Design review of a minibinder against a Bacteroidales DUF3943 domain-containing protein

The starting design was a 78-residue minibinder that laid two helices across a largely hydrophobic face of its target, a DUF3943 domain-containing protein from Bacteroidales. All structures and outcomes here were computed, and none was measured in an experiment.

Target sequence: MSTRQSVLLALILFPALPVNAQYFRDPNHLVHHSEKSFGNKLIRGSAYSLGYNAVIMTTLILSPESISQWDRKEVFKGAAMKEQYLLTFTTPPVKDHDLFLVNYVGHPYQGSFYYNAVRSQGAPIWQSSVFTLIHSLLWEYVWEGGLEQPSIQDLIVTPLGGIIVGELTHRAALAMGRNGFKWYEIILTCILNPAFAINNGFRRPVCAGN

Starting binder sequence: SEVEAYAPLRISLFAQIMSALSRLASTAERAGGGNPELDEQLNEIMKELLVLVTKFIIAAYMKKLAKEKEDKEDEDDN

Modelled complex:
């Protein structure tokens, strides 16, 4: 399958993933958040995701320019930011020039946080997937939109990779906590699924279907 | 050009996304007590956002393809 065929296939499948997820039975749905409305879960999930974005942005600002690929003296000037936002919304996304680890570890990890911001509050897979799509888009066009051109890979990899990794790390946290979290499972959950740790702490999870 | 035609569409779609997010936030605030009718409205706004975000990404990709075609024609003419 050619690279172009793979991209076109992903774009065709991209809108179907959250919709199809709503039709699957979900034995990993957390029930101990049942007293919270969906609205409250969205507000909390968004607050944590916006805070997470602030942490990422601060970390990138403080990191070496070889990592961020920003000329910090120039990109944070008001005129430069306005011009970049105009380019972001008027010209097409580019190919991503980032390192393999950033593209295939960092961005899916970022997306997994968005996913688990609501999934770990008991949201179903389809709602968690749409939430991930929204925050991934906001990251590319709002948070980074004045700093660099969005990449087509990030528009696809972050949300789709984030959904896949997010559900895996959700189930990993459930598995680790099944009989109570051991000390090393607490550390692993904090690393692999910090959104789960924030929303639940380390009490034993209770899921639908038992 | 085709590239320029997609800019107004993407800006319009982004504005619709932001409007839907505003409605989602307002409805979420009112739904704090577990109101089934408001929960249904939240789900409908989430479905609307799925469609809008999908259209936005497709529009961005179509603009990328149009730009690539334009660049290739310029190279071939040179």
């Amino acid at each position: 399958m050619s690279t172009r065929q793979s991209v076109l296939l992903a774009l065709i499948l991209f809108p179907a993933l959250p919709v199809n997820a709503q039709y699957f039975r979900d034995p990993n749905h957390l029930v101990h958040h049942s007293e919270k409305s969906f609205g409250n879960k969205l507000i909390r999930g968004s607050a944590y995701s916006l805070g997470y974005n602030a942490v990422i942005m601060t970390t990138l600002i403080l990191s070496p320019e070889s990592i961020s690929q920003w000329d910090r003296k120039e990109v944070f000037k008001g005129a430069a930011m306005k011009e970049q936002y105009l380019l972001t919304f008027t010209t097409p996304p580019v190919k991503d020039h980032d390192l393999f680890l950033v593209n295939y570890v960092g961005h899916p990890y970022q997306g997994s946080f968005y996913y688990n911001a609501v999934r770990s509050q008991g949201a179903p897979i389809w709602q968690s997937s749409v939430f991930t799509l929204i925050h991934s888009l906001l990251w590319e066009y709002v948070w980074e939109g004045g700093l660099e051109q969005p990449s087509i890979q990030d528009l696809i990899v972050t949300p789709l990779g984030g959904i896949i990794v997010g559900e895996l790390t959700h189930r990993a946290a459930l598995a680790m906590g099944r009989n109570g979290f051991k000390w090393y499972e607490i550390i692993l959950t904090c690393i692999l699924n910090p959104a789960f740790a924030i929303n639940n702490g380390f009490r034993r999870p209770v899921c639908a279907g038992n | 050009s085709e590239v320029e035609a997609y800019a107004p569409l993407r800006i319009s779609l982004f504005a619709q996304i932001m409007s839907a997010l505003s409605r989602l936030a307002s409805t979420a605030e009112r739904a704090g007590g577990g109101n089934p009718e408001l929960d249904e409205q939240l789900n409908e706004i989430m479905k609307e956002l799925l469609v809008l975000v999908t259209k936005f990404i497709i529009a961005a990709y179509m603009k990328k393809l149009a730009k690539e075609k334009e660049d290739k024609e310029d190279e071939d003419d040179n």

The binder's first helix ran from the target's T88 to T91 stretch, where binder R10 hydrogen-bonded to the backbone, to target S37 and N40, which met the backbone of binder A31 and G32. The second helix came back past target F38, W126 and Q127 and ended beside the target's P92 and P93 loop. Between these ends, both helices rested on a nonpolar strip that included target I134, L137 and L138. This design was the first baseline.

Once I17E was in the sequence, predicted affinity was far lower. Binder I17, in the first helix, had only grazed target L137, and with glutamate there the binder could not be placed reliably. A charge beside the nonpolar strip may have been costly, or the binder's own packing may have suffered. The baseline stood.

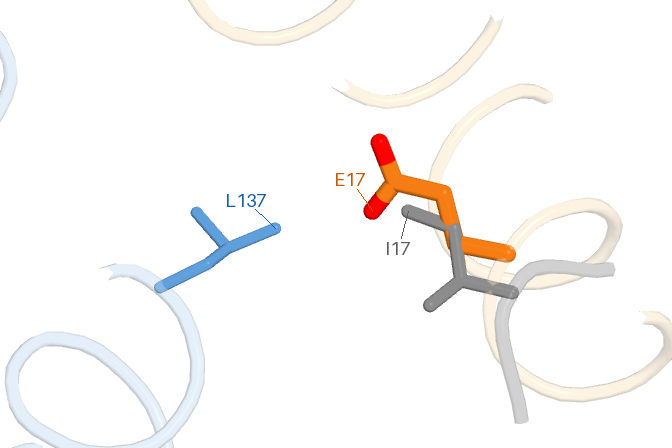
I17E beside target L137, with the old side chain in gray, the new one in orange and the target residue in blue. Here and below, any dashes link polar atoms that lie close in one sampled model; the text goes by what most predictions agree on, which may be fewer bonds.

The predicted consequence of A31L was greatly weakened binding. Binder A31, near the end of the first helix, had made a backbone hydrogen bond to target S37, while the leucine variant had no dependable bound arrangement. A branched side chain was plausibly too large for so close an approach, and alanine stayed.

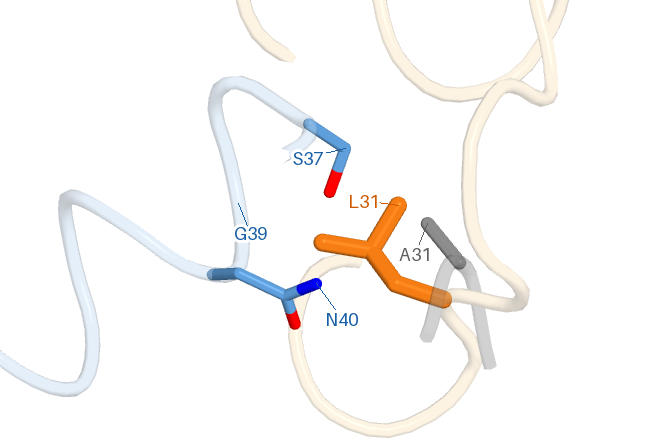
A31L with target S37, G39 and N40.

Taken on its own, G32R appeared to favor binding in the prediction. Glycine, at the end of the first helix, had offered only a backbone hydrogen bond to target N40. Arginine kept it, added a backbone bond to target S37 and a side-chain bond to N40, and lay against target N40 and I43. Its long side chain, polar at the tip, seemed suited to this mixed surface, and replacing glycine may also have steadied the helix. G32R became the baseline.

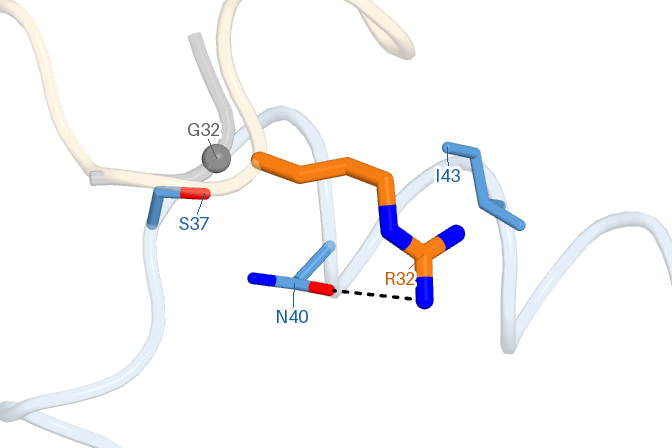
G32R with target S37, N40 and I43.

On a quick pass, M18Y seemed neutral for modelled binding. Binder M18, in the first helix, had just brushed target L138, and tyrosine found no lasting partner. Binder F14 lost touch with target V142, and binder R32 lost part of its contact with target N40, at no evident cost. The ring apparently had little to reach here, and it was not kept.

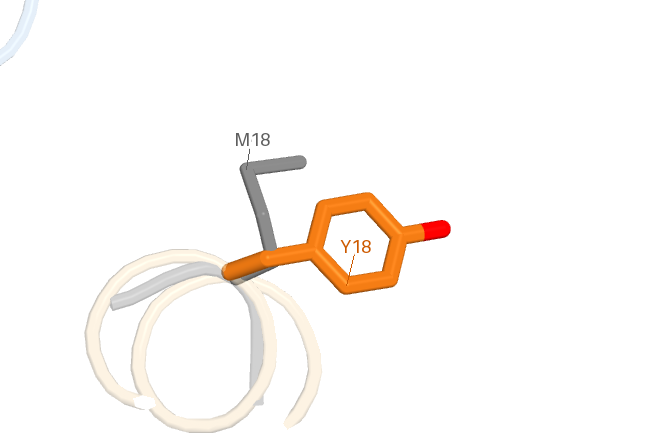
M18Y, with the old binder laid onto the new pose and no target residue near enough to draw.

The M46Q variant was predicted to bind the target far worse. Binder M46, in the second helix, had nestled among target F38, W126, Q127 and V130. Glutamine gave up V130, kept the others and gained a hydrogen bond to the Q127 backbone. That bond probably could not repay the cost of burying an amide in a mostly nonpolar pocket. Methionine stayed.

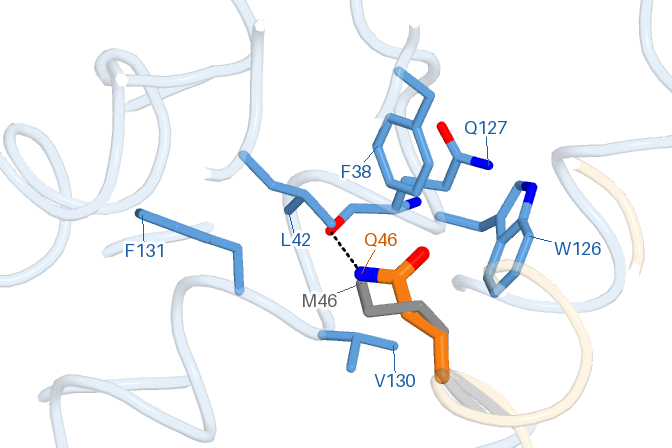
M46Q among target F38, W126, Q127 and V130, with the old binder laid onto the new pose.

With K64F in the sequence, computed affinity was higher. In the baseline, binder K64, late in the second helix, had rested only on target I152. Phenylalanine held that contact and spread across target P93, V94 and K95, while binder E68 formed a salt bridge with K95. The ring likely covered this loop better, and removing a positive charge near K95 may have helped. The baseline became G32R + K64F.

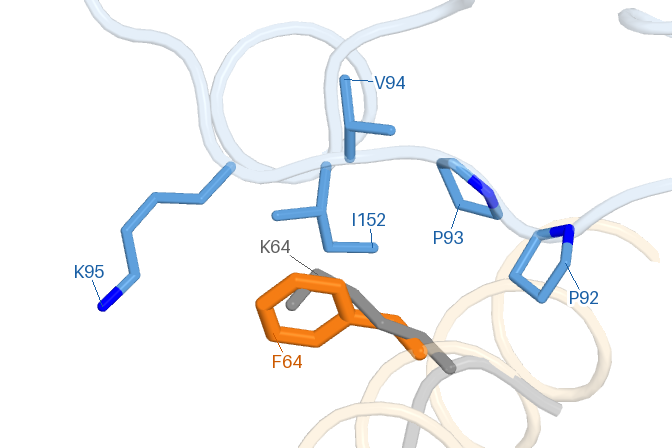
K64F with target P92, P93, V94, K95 and I152.

The expected consequence of R10W was preserved binding. Binder R10, early in the first helix, had hydrogen-bonded to the backbone of target T91, whereas tryptophan leaned on target T91, P92, P93 and Y141. Broader packing seemed to make up for the lost bond without improving on it, so the baseline kept arginine.

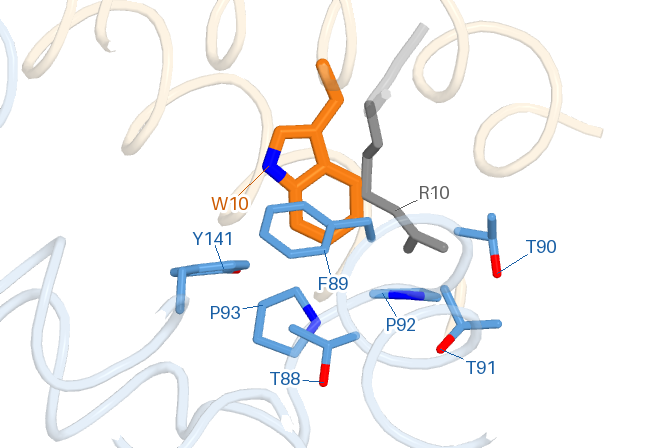
R10W beside target T88 to P93 and Y141.

Taken alone, F64Y appeared neutral for predicted binding. Tyrosine covered target P93, V94, K95 and I152 just as phenylalanine had, although the salt bridge from binder E68 to target K95 disappeared. This suggested that the ring did the useful work and the hydroxyl added little. Phenylalanine was retained.

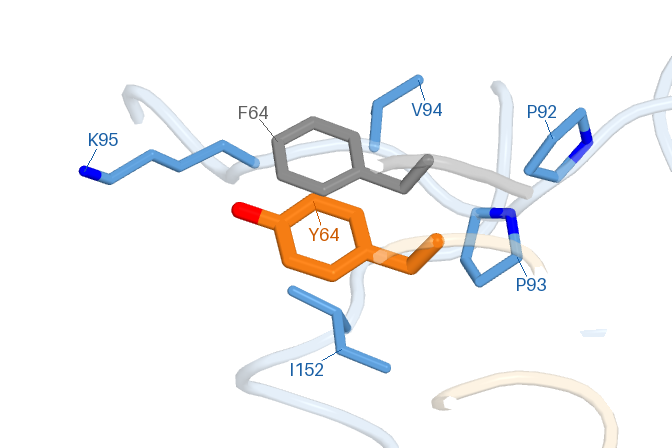
F64Y with target P92, P93, V94, K95 and I152.

At a glance, Y61L seemed to leave computed binding where it was. Binder Y61, in the second helix, had touched target I152 and I156, and leucine reached only I152. The bridge from binder E68 to target K95 was again absent. A smaller hydrophobic side chain was apparently enough here, but the baseline did not change.

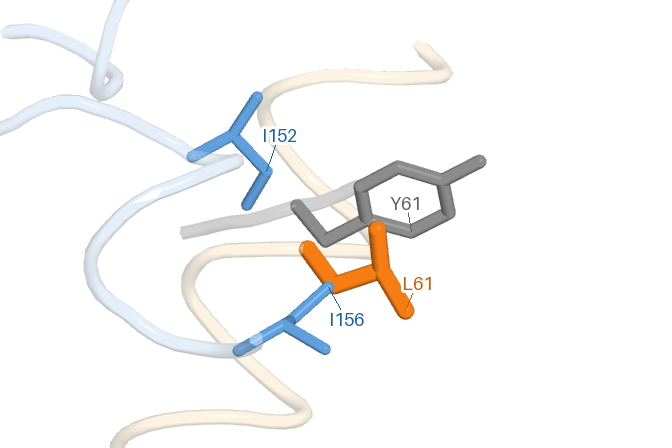
Y61L with target I152 and I156.

The G33F variant was expected to bind the target about equally. Binder G33 sat in the loop between the helices and only skimmed target S37, and phenylalanine did no more. The ring presumably had no surface to settle against. Binder E68 once more parted from target K95, and the substitution was not carried forward.

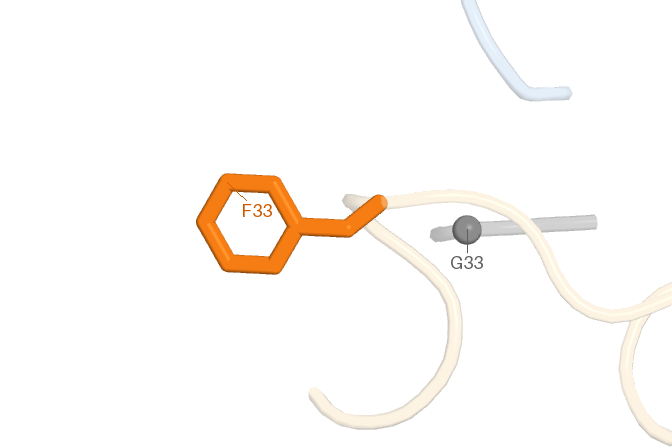
G33F, with no target residue close enough to be drawn.

Once A31L was placed in the G32R + K64F baseline, predicted affinity was far lower. Alanine had still made its backbone hydrogen bond to target S37, and leucine again left the binder without a trustworthy placement. The same result in two backgrounds strengthened the inference that this position had little room. Alanine remained.

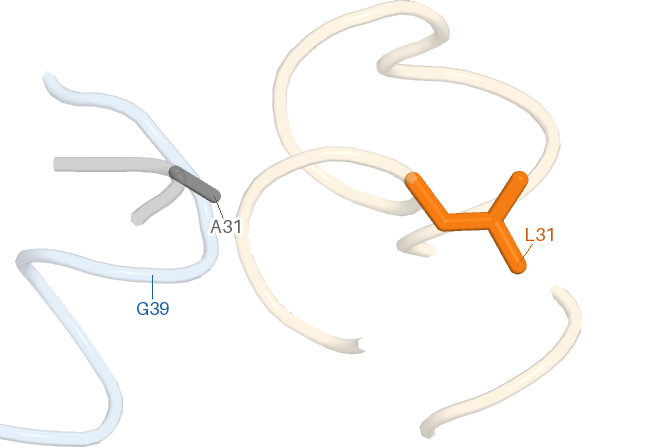
A31L near target G39, with the variant laid onto the earlier design's pose.

The modelled consequence of F14N was essentially unchanged binding. Binder F14, in the first helix, had lain against target F89, Y141 and V142, while asparagine scarcely reached F89. Binder R10 also lost its bond to target T91, and binder L21 its contact with target L138. In the second helix, however, binder I57 and I58 picked up target L11, and binder L65 met target R4. These gains may have offset the losses, though the contacts did not settle the matter. The baseline kept F14.

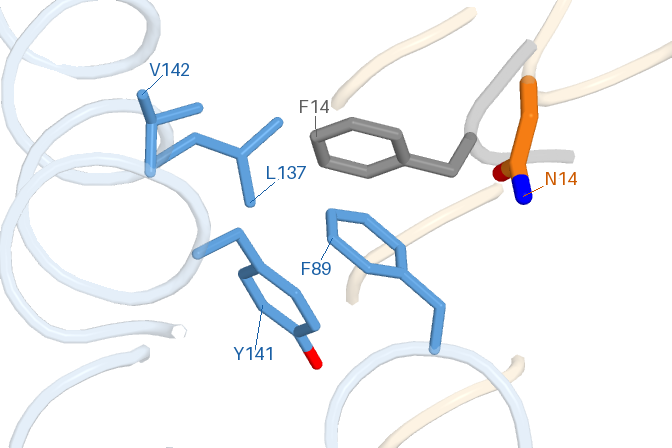
F14N with target F89, L137, Y141 and V142.

By itself, K63N appeared to favor predicted binding. Lysine and asparagine, late in the second helix, both rested on target P92, so the local contact did not explain the gain. Elsewhere, binder V3 reached target P92, binder I11 reached target F89 and binder F14 reached target L137, while binder E68 lost its salt bridge. The shorter, neutral side chain may have let the first helix settle closer. The baseline became G32R + K63N + K64F.

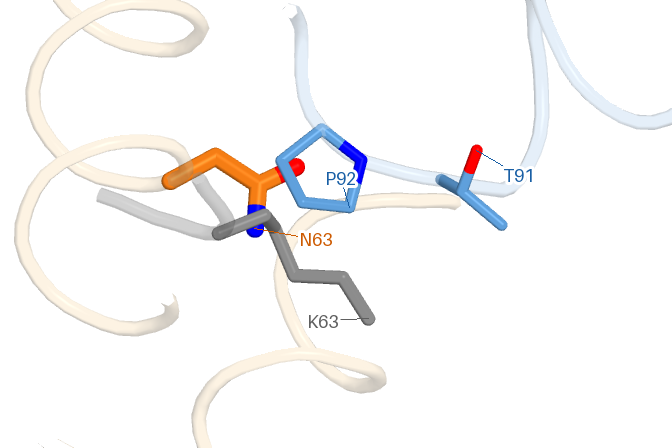
K63N with target T91 and P92.

A quick look at N43K showed little change in computed binding. Binder N43, in the second helix, had lain against target W126 and hydrogen-bonded to target Q127. Lysine kept only the W126 contact, and some packing elsewhere was lost, including binder I57 against target L11. The Q127 bond therefore seemed dispensable, but asparagine stayed in the baseline.

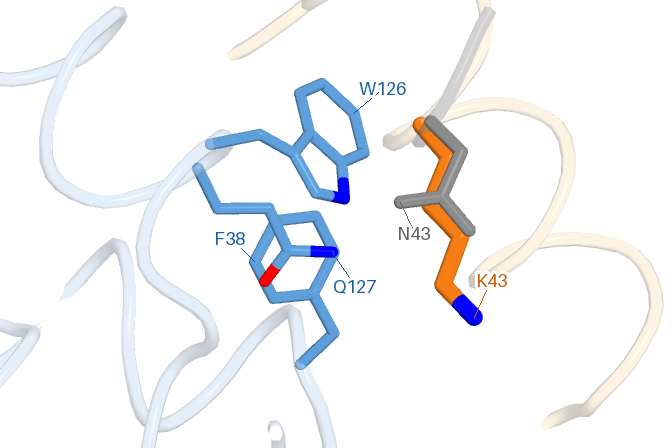
N43K with target F38, W126 and Q127.

The L49M variant was predicted to bind about as well as the baseline. Both side chains, midway along the second helix, sat against target I134. Nearby, binder M18 gained target L138, while binder L21 lost target I134 and binder V53 lost target L133. This looked like an even exchange between nonpolar residues of similar size, and leucine was kept.

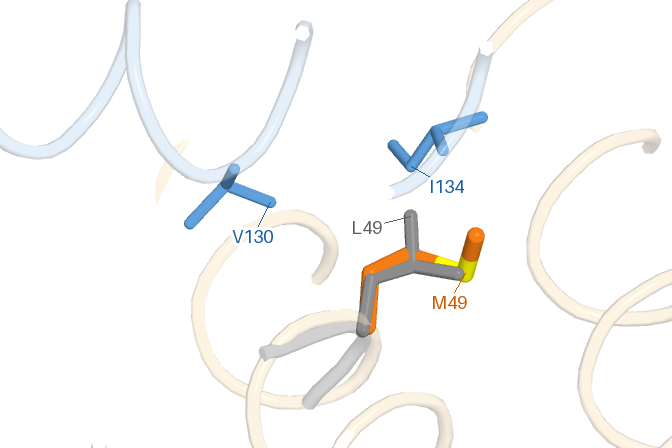
L49M with target V130 and I134.

Once R10L was in the sequence, expected affinity was about the same. The hydrogen bond from binder R10 to the target T91 backbone was gone, leucine made no consistent contact, and binder A60 came away from target P93. Together with R10W, this suggested that neither the bond nor tryptophan's extra packing mattered much. The baseline was unchanged.

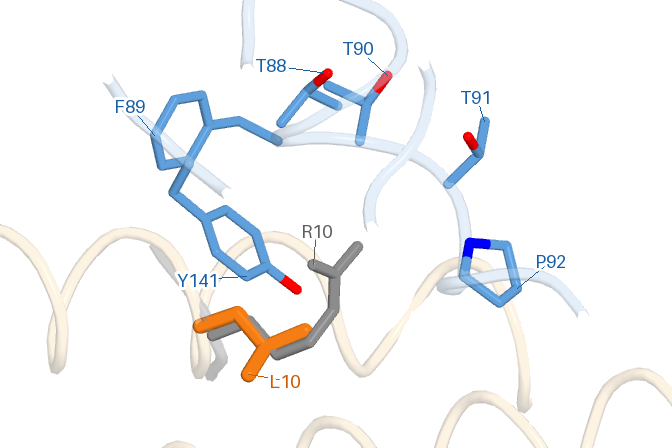
R10L beside target T88 to P92 and Y141.

The best design overall was G32R + K63N + K64F. It was predicted to bind far better than the starting design, and its interface was modelled with confidence.

Final binder sequence: SEVEAYAPLRISLFAQIMSALSRLASTAERARGGNPELDEQLNEIMKELLVLVTKFIIAAYMNFLAKEKEDKEDEDDN

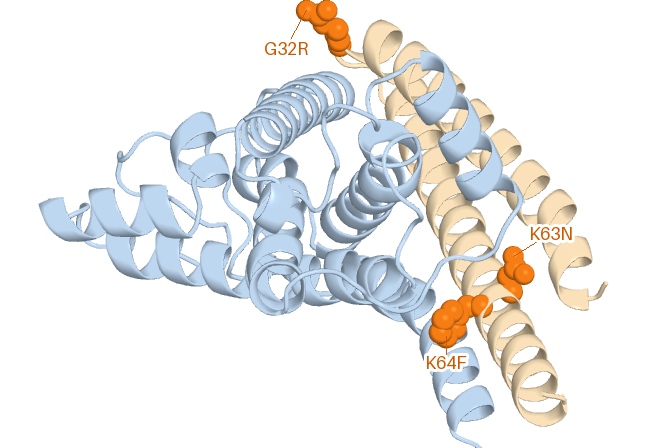
The whole final complex, with the target in pale blue, the binder in pale orange and the G32R + K63N + K64F side chains as orange spheres.

For this target, the predictions favored a nonpolar center with well-fitted contacts at both ends. Binder L21, L49, V53 and F56 covered the strip around target I134 and L137, although of these only position 49 was varied, accepting methionine as readily as leucine. Binder position 46 favored methionine over glutamine in the pocket by target F38, W126 and V130. At one end, the preference was for a small alanine at binder 31 and an arginine at 32 reaching target N40 and I43. At the other, it was for asparagine over lysine at binder 63 and an aromatic ring at 64, either phenylalanine or tyrosine, across target P93 to K95 and I152.

Binder positions 10, 14, 18, 33, 43 and 61 tolerated the single substitutions tried without improving, and the salt bridge to target K95 appeared optional. The changes to avoid, by these predictions, were a negative charge at binder 17, extra bulk at 31 and a polar amide at 46.